A cysteine in a short loop, the residue on which the bacterial sulfurtransferase TusA carries sulfur, marks the site this antibody Fv faces. Two helices beside it present a mix of aliphatic and charged side chains.

The target sequence: MHVDQEVDTRGLNCPLPILKAKKALAAMQSGQLLKVVATDTGSIRDFQAFAKQTGNELVEQQTVGDEFIHILRRR

The starting heavy and light chains: VH: QITLKESGPTLVKPTQTLTLTCSFSGFPFVNALVVLGWIRQPPGKALEWLALIYFNGSKVHTTSLKTRLTISKDTSKNQVVLTMTNMDPVDTATYYCARGDFQVQSESLPFEIWGQGTTVTVSS VL: ELVLTQPPSVSAAPGQKVTISCSGSSSILEGLYISWYQQLPGTAPKLLIYDNSQRPSGIPDRFSGSKSGTSATLGITGLQTGDEADYYCGTWDNSVEEFVFGGGTELTVL

In silico complex, binder last:
């Protein structure tokens, strides 16, 4: 899947993956895709809640080994 | 309107375990940037941050008291609970519940909403 | 561990200006943001300033904040007797995931 931006939040804990994703999305255009890579298990629930509350679409979540990949579409 | 209210015993004996409850209202605890925390203040002394909890269950505790503190939440009751083991007279303090909202650009955590506090005396 | 040091007390006459300092023990504070809290006698703390210089809604502009390097300052102009309180600086240290308060400053308006 092609993504327009990528943010690496591996090794970071709550709430840093969300904060960094929100900063990145604010600089993106509607419809663009953001990939976030995280290692915090709390990020799974965090990005689900974030998408619901902000209107950014959570297109995909994957677990690859110890990493979590969250794909968001800028609203 | 957002409100926080602390409850629990006002008197405990040395070595006992203290359990304090923060009941919150006016918001659903579902925002990843919102925390509920505990701060205490011994009589005539400075504020001391103790712990905080995120909606997803992640938690952090002040290092000096980490082995004595447990923080948890009960989402069905809109409550956050602090447990502190092996109480000592030096733990006599007013205990505050507070809500903090992480600021996106600065990544800072100001505590804007506070409960009234509850005073706990540790004495024989 | 980051320590925030404040003077134990300051005083000034009504109508005057006072400043309260908050000095960090580590250069880590250069990248962090300070919040300030007012605690009137017998009450819970109240947020006065966040992000070094921002005022929440309802805080009058005679309260101001600034930060340079590892030192932050709360300024209060037009002092009123109702400003007699304890004042605390605080910051979240993301590197160790802890919140730290300063030791507090007692303001007396004489």
């Amino acid at each position: 899947m092609h993504v327009d931006q990528e943010v690496d939040t591996r090794g970071l804990n709550c709430p840093l993956p969300i904060l960094k994703a929100k900063k990145a999305l604010a600089a993106m255009q509607s419809g663009q895709l953001l990939k976030v890579v995280a290692t915090d298990t709390g990020s799974i629930r965090d990005f689900q809640a974030f998408a619901k509350q902000t209107g950014n679409e959570l297109v995909e979540q994957q677990t690859v080994g110890d990493e979590f990949i969250h794909i968001l579409r800028r609203r | 309107q957002i409100t926080l209210k602390e409850s629990g015993p006002t008197l405990v004996k040395p070595t006992q375990t203290l359990t304090l409850t923060c009941s919150f209202s006016g918001f659903p605890f579902v925002n990843a940037l919102v925390v509920l925390g505990w701060i205490r203040q011994p009589p005539g002394k400075a504020l001391e941050w103790l712990a905080l909890i995120y909606f997803n269950g992640s938690k952090v505790h002040t290092t000096s008291l980490k082995t004595r503190l447990t923080i948890s939440k009960d989402t069905s009751k809109n409550q956050v609970v602090l447990t502190m083991t092996n109480m000592d007279p030096v733990d006599t303090a007013t205990y505050y519940c507070a809500r903090g909202d992480f600021q996106v650009q600065s990544e800072s955590l100001p505590f804007e909403i506070w409960g009234q506090g509850t005073t706990v005396t540790v004495s024989s | 561990e980051l320590v925030l040091t404040q003077p134990p007390s300051v005083s000034a006459a009504p109508g005057q200006k006072v400043t309260i300092s908050c000095s960090g023990s580590s250069s880590i504070l250069e990248g962090l943001y300070i919040s300030w809290y007012q605690q009137l006698p017998g009450t819970a703390p109240k947020l006065l300033i966040y992000d070094n210089s921002q005022r929440p809604s309802g805080i009058p502009d005679r309260f101001s904040g600034s930060k340079s390097g590892t030192s932050a300052t709360l300024g209060i102009t037009g002092l009123q007797t109702g400003d007699e309180a304890d004042y605390y600086c605080g910051t979240w240290d993301n590197s160790v995931e802890e919140f730290v308060f300063g030791g507090g400053t007692e303001l007396t308006v004489l």

Numbering is sequential along each chain. Antibody residues are labelled heavy or light, and unlabelled ones belong to TusA. Every structure and binding effect here is computed, not measured.

We begin with heavy Asn56Met, in CDR-H2, and predicted affinity is far lower. The asparagine hydrogen-bonds to the Gly42 backbone and to Asp46 while resting against Arg45. Methionine cannot donate those bonds, which probably explains why the variant has no reliable placement on the target.

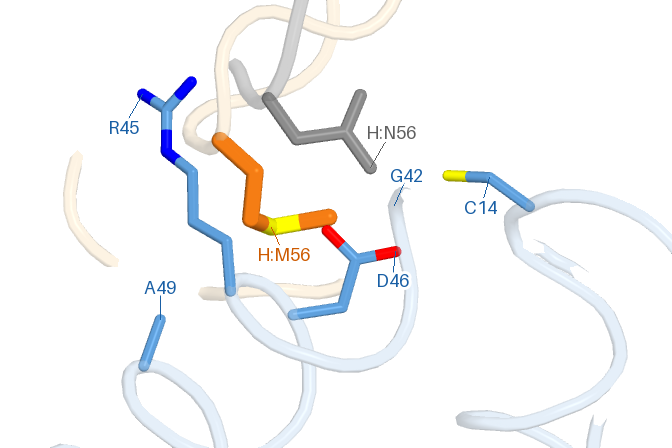
Heavy Asn56Met near Gly42, Arg45 and Asp46, with the old side chain gray, the new one orange and target residues blue. Each close-up shows one of several predicted models, with close polar atoms joined by dashes; a bond that most other predictions lack is treated as absent in the text.

Heavy Glu107Met, in CDR-H3, also gives much lower predicted affinity. The glutamate lies against Leu19 and forms salt bridges with Lys20 and Lys23. With neutral methionine no convincing complex emerges, suggesting that the charge pairing matters.

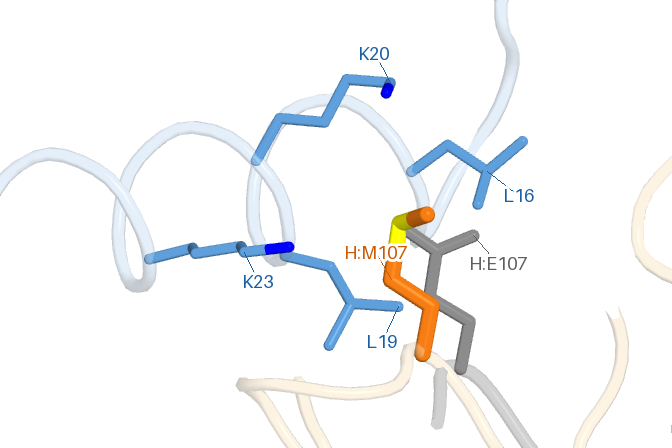
Heavy Glu107Met beside Leu19, Lys20 and Lys23.

With heavy Ala32Pro, in CDR-H1, predicted affinity is higher. Proline keeps alanine's contacts with Ile18 and Asp46 and also reaches Ala49. Its ring plausibly fills spare room between the helices and may stiffen the loop. This becomes the best design so far.

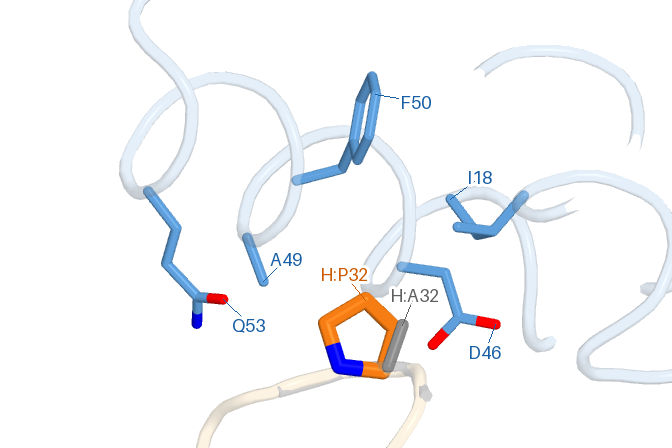
Heavy Ala32Pro among Ile18, Asp46 and Ala49.

Heavy Phe102Glu lowers predicted affinity sharply. This CDR-H3 phenylalanine covers Pro15 and Leu19, whereas the variant cannot be placed with confidence. Burying a carboxylate against that nonpolar surface is presumably costly.

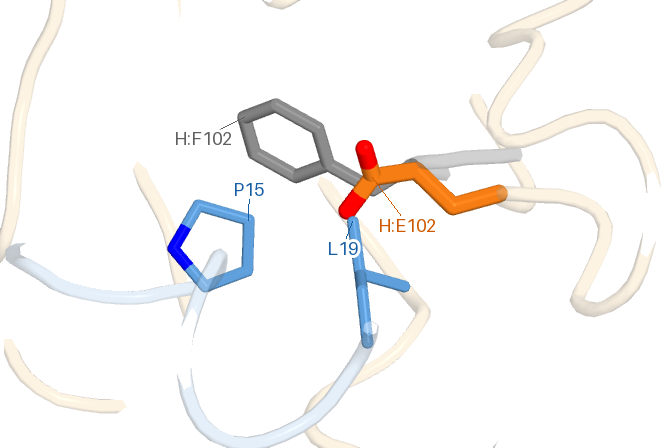
Heavy Phe102Glu facing Pro15 and Leu19.

Heavy Phe55Tyr leaves predicted affinity about the same. The CDR-H2 ring still lies along Arg45, Asp46 and Ala49, and gains hydrogen bonds to the first two. However, heavy Val30 and heavy Asn31 lose their contacts with Gln53, and heavy Tyr54 loses its bond to the Cys14 backbone. Gains and losses seem to cancel, and phenylalanine stays.

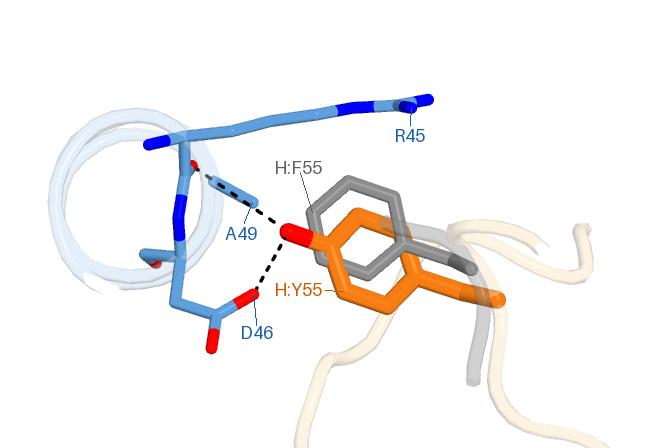
Heavy Phe55Tyr alongside Arg45, Asp46 and Ala49.

For heavy Asn31Gln + heavy Gln103Gly + light Glu97Ala, predicted affinity is far lower. Beforehand, heavy Asn31 rests on Gln53, heavy Gln103 grazes Leu19, and light Glu97 brushes Asn13 and Cys14. The variant yields no dependable complex, which these modest contacts hardly explain. Glycine may loosen CDR-H3, but no mutation can be singled out.

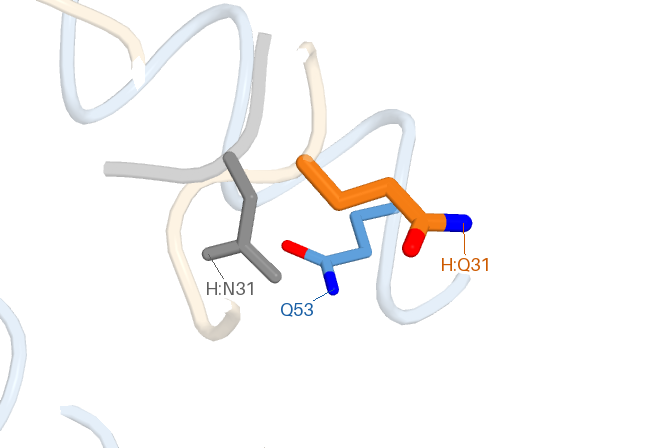
Heavy Asn31Gln next to Gln53.

Heavy Glu107Asp makes predicted affinity much lower. The charge is kept, yet the binding geometry becomes uncertain. Aspartate is one methylene shorter, so my reading is that the side chain needs glutamate's reach to lie across Leu19 and pair with Lys20 and Lys23.

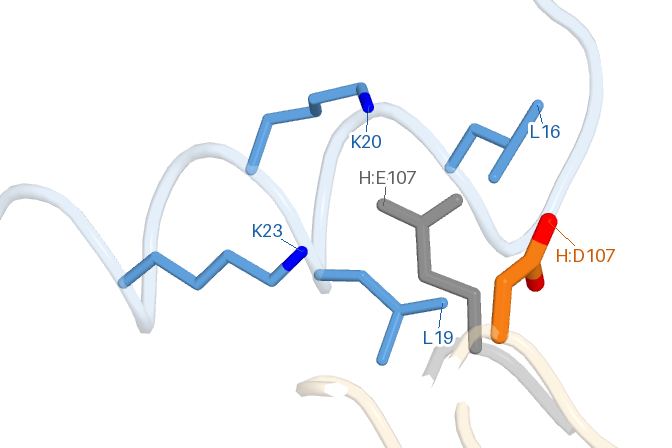
Heavy Glu107Asp laid onto the earlier design's pose, with Leu19, Lys20 and Lys23.

After heavy Phe55Trp, predicted affinity is far lower. Tryptophan still touches Arg45 and Ala49 but trades packing against Asp46 for a hydrogen bond. Neighbouring heavy Asn56 loses its bond to Gly42, perhaps displaced by the larger ring. Framework residue heavy Lys73 no longer sits near the like-charged Arg45, but any relief is insufficient.

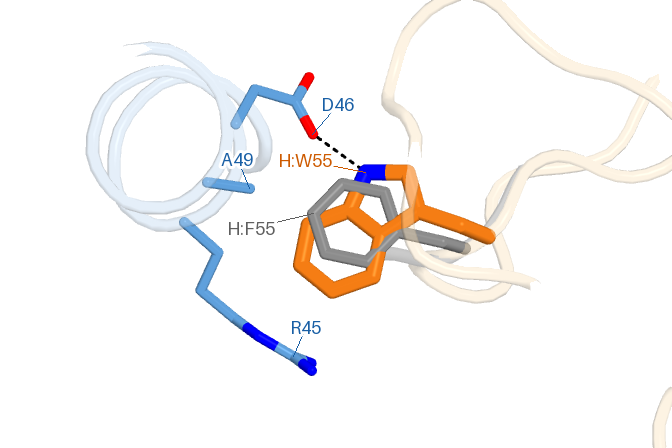
Heavy Phe55Trp with Arg45, Asp46 and Ala49.

The trial of heavy Ser58Lys + heavy Glu107Arg + light Glu97Arg returns far lower predicted affinity. Heavy Ser58 and light Glu97 only skim the cysteine loop, while heavy Glu107 holds the salt bridges. No credible complex is found afterwards. Repulsion by Lys20 and Lys23 is a likely contributor, although the three effects cannot be separated.

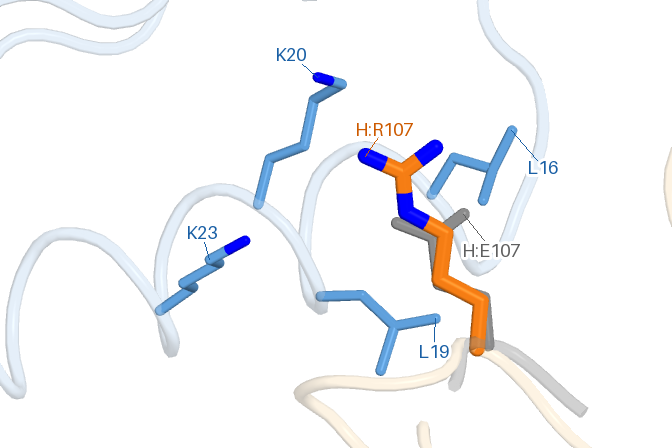
Heavy Glu107Arg near Leu19, Lys20 and Lys23.

Heavy Pro32Asp takes predicted affinity much lower. Proline nestles among Ile18, Asp46 and Ala49, and the variant has no well-defined fit. An aspartate here would face both a hydrophobic side chain and another acid, probably a double penalty.

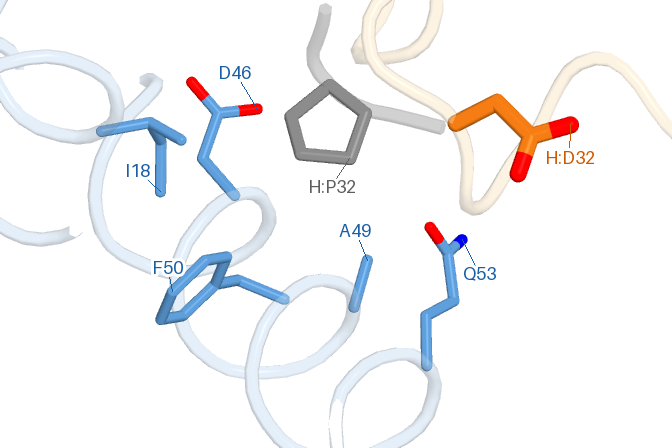
Heavy Pro32Asp laid onto the earlier design's pose, with Ile18, Asp46 and Ala49.

With heavy Ser58Trp, in CDR-H2, predicted affinity is again far lower. Serine just reaches Cys14, while tryptophan finds no lasting contact. Heavy Val30, heavy Tyr54 and heavy Asn56 lose their hydrogen bonds to Gln53, Cys14 and Gly42 respectively, so the bulk appears to unsettle the surrounding interface.

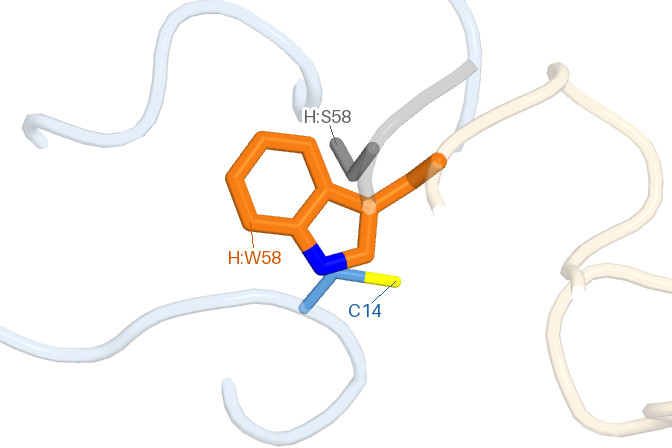
Heavy Ser58Trp shown with Cys14.

Heavy Leu33Ile, in CDR-H1, gives far higher predicted affinity. Isoleucine keeps leucine's contacts with Ile18 and Leu19 and gives up Pro15. Heavy Asn56 now fits against Gly42 and Asp46, while heavy Phe55 comes off Asp46. The beta-branched shape may seat the loops better, though the contacts do not fully explain so large a gain. The mutation is carried forward.

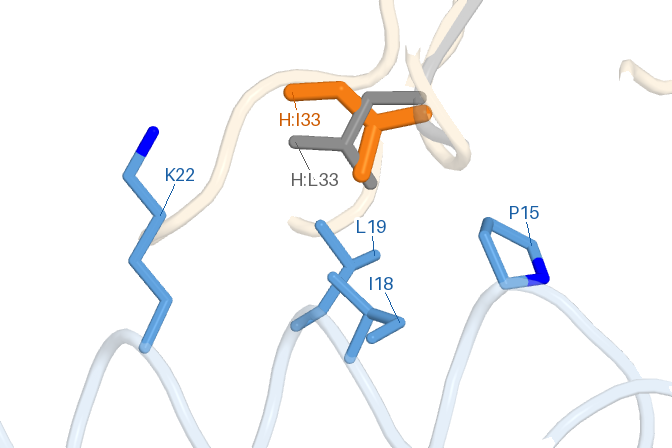
Heavy Leu33Ile among Pro15, Ile18 and Leu19.

Adding heavy Gly57Asp + light Leu32Lys + light Asn94Tyr moves predicted affinity higher. Heavy Asp57 makes a glancing contact with Arg45 that glycine lacked, light Tyr94 in CDR-L3 meets Leu16 as the asparagine did, and light position 32 has no steady contact either way. Charge complementarity or a broader nonpolar surface could help, but neither is isolated. All three join the best design so far.

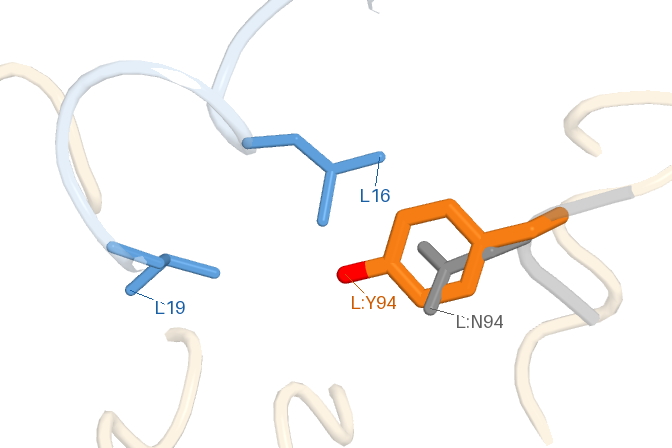
Light Asn94Tyr beside Leu16 and Leu19.

Heavy Phe102Ser results in lower predicted affinity. Serine keeps Leu19 but loses Pro15, and heavy Tyr54 loses its bond to Cys14. New contacts elsewhere with Cys14 and Lys23 do not compensate. As with glutamate here, the likely problem is the missing hydrophobic cover.

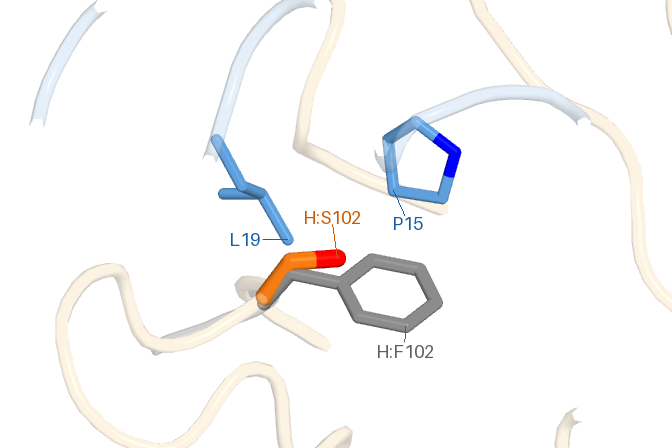
Heavy Phe102Ser facing Pro15 and Leu19.

With heavy Val30Ile, predicted affinity is essentially unchanged. In the best design so far, this CDR-H1 valine only grazes Ala49 and Gln53. Isoleucine leans on Gln53 and bonds to it through its own backbone, apparently to little benefit, and valine is retained.

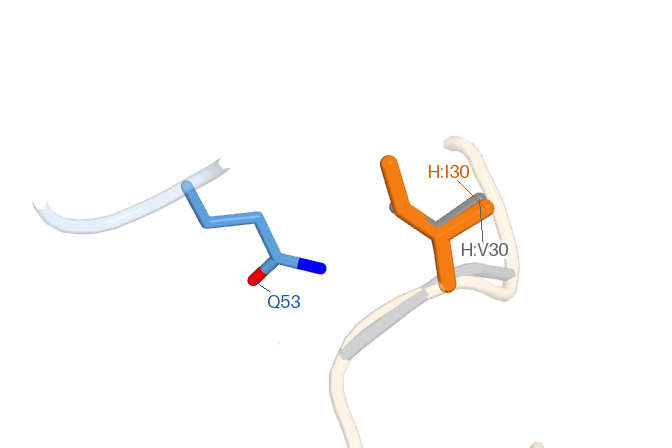
Heavy Val30Ile next to Gln53.

Heavy Ser58Glu lowers predicted affinity. In place of serine's faint contact with Cys14, glutamate hydrogen-bonds to the Gly42 backbone but approaches the acidic Asp40. Heavy Asn56 shifts its packing from Gly42 and Asp46 to Arg45, and light Glu97 loses a hydrogen bond to Asn13. Like tryptophan, this larger residue seems to disturb its neighbours, here with possible repulsion too.

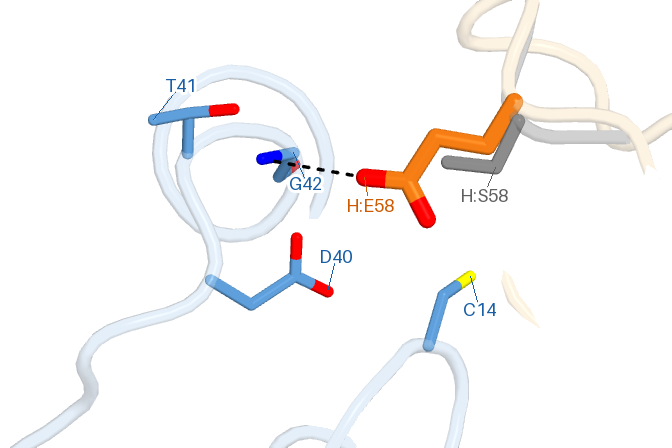
Heavy Ser58Glu near Cys14, Asp40 and Gly42.

For heavy Pro32Tyr + heavy Ile33Trp + heavy Tyr54Val, predicted affinity is far lower. Heavy Tyr32 keeps proline's contacts, adding Cys14 and a hydrogen bond to Asp46. Heavy Trp33 leaves Ile18 and Leu19 for Lys22, and heavy Val54 retains Pro15 but loses Cys14. The antibody shifts, pulling heavy Phe55 off Arg45 and Ala49 and breaking the bond from heavy Asn56 to Gly42. Crowding is plausible, but the mutations are not tested separately.

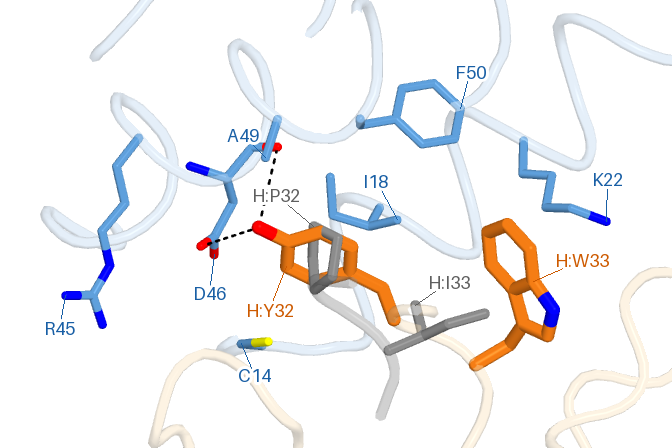
Heavy Pro32Tyr + heavy Ile33Trp with Cys14, Ile18, Lys22, Asp46 and Ala49.

The best design overall carries heavy Ala32Pro + heavy Leu33Ile + heavy Gly57Asp + light Leu32Lys + light Asn94Tyr. Its predicted affinity is far higher than that of the starting design, and its interface is modelled with confidence.

Its sequence: VH: QITLKESGPTLVKPTQTLTLTCSFSGFPFVNPIVVLGWIRQPPGKALEWLALIYFNDSKVHTTSLKTRLTISKDTSKNQVVLTMTNMDPVDTATYYCARGDFQVQSESLPFEIWGQGTTVTVSS VL: ELVLTQPPSVSAAPGQKVTISCSGSSSILEGKYISWYQQLPGTAPKLLIYDNSQRPSGIPDRFSGSKSGTSATLGITGLQTGDEADYYCGTWDYSVEEFVFGGGTELTVL

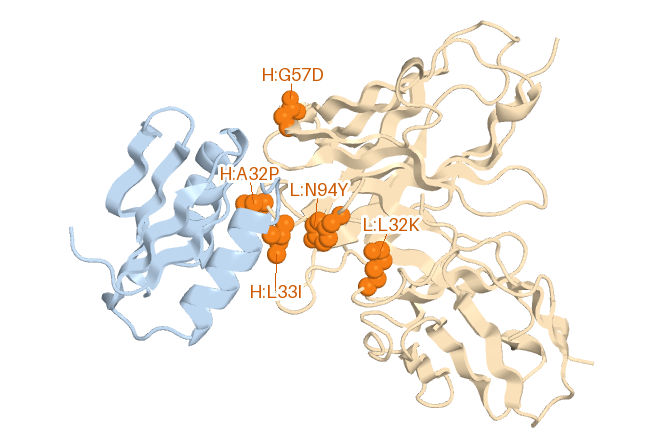
The whole final complex, with TusA pale blue, the antibody pale orange and side chains that differ from the start as orange spheres.

Against TusA, the predictions favor closely fitted hydrophobic residues over Pro15, Ile18 and Leu19: proline at heavy 32, isoleucine at heavy 33 and phenylalanine at heavy 102. On either side they favor precise polar partners, with the amide of heavy Asn56 serving Gly42 and Asp46, and the full-length acid of heavy Glu107 pairing with Lys20 and Lys23. Heavy 55 suits phenylalanine or tyrosine, and heavy 58 does best as a small serine. Heavy Tyr54 and light Glu97 hydrogen-bond to the cysteine loop, light Tyr94 covers Leu16 and heavy Asp57 approaches Arg45, though these four are tested only in combinations.

The predictions argue against acids at heavy 32, 58 or 102, against tryptophan at heavy 55 or 58, and against shortening or neutralizing heavy Glu107. They also give little reward for a new hydrogen bond that comes at the expense of neighbouring contacts.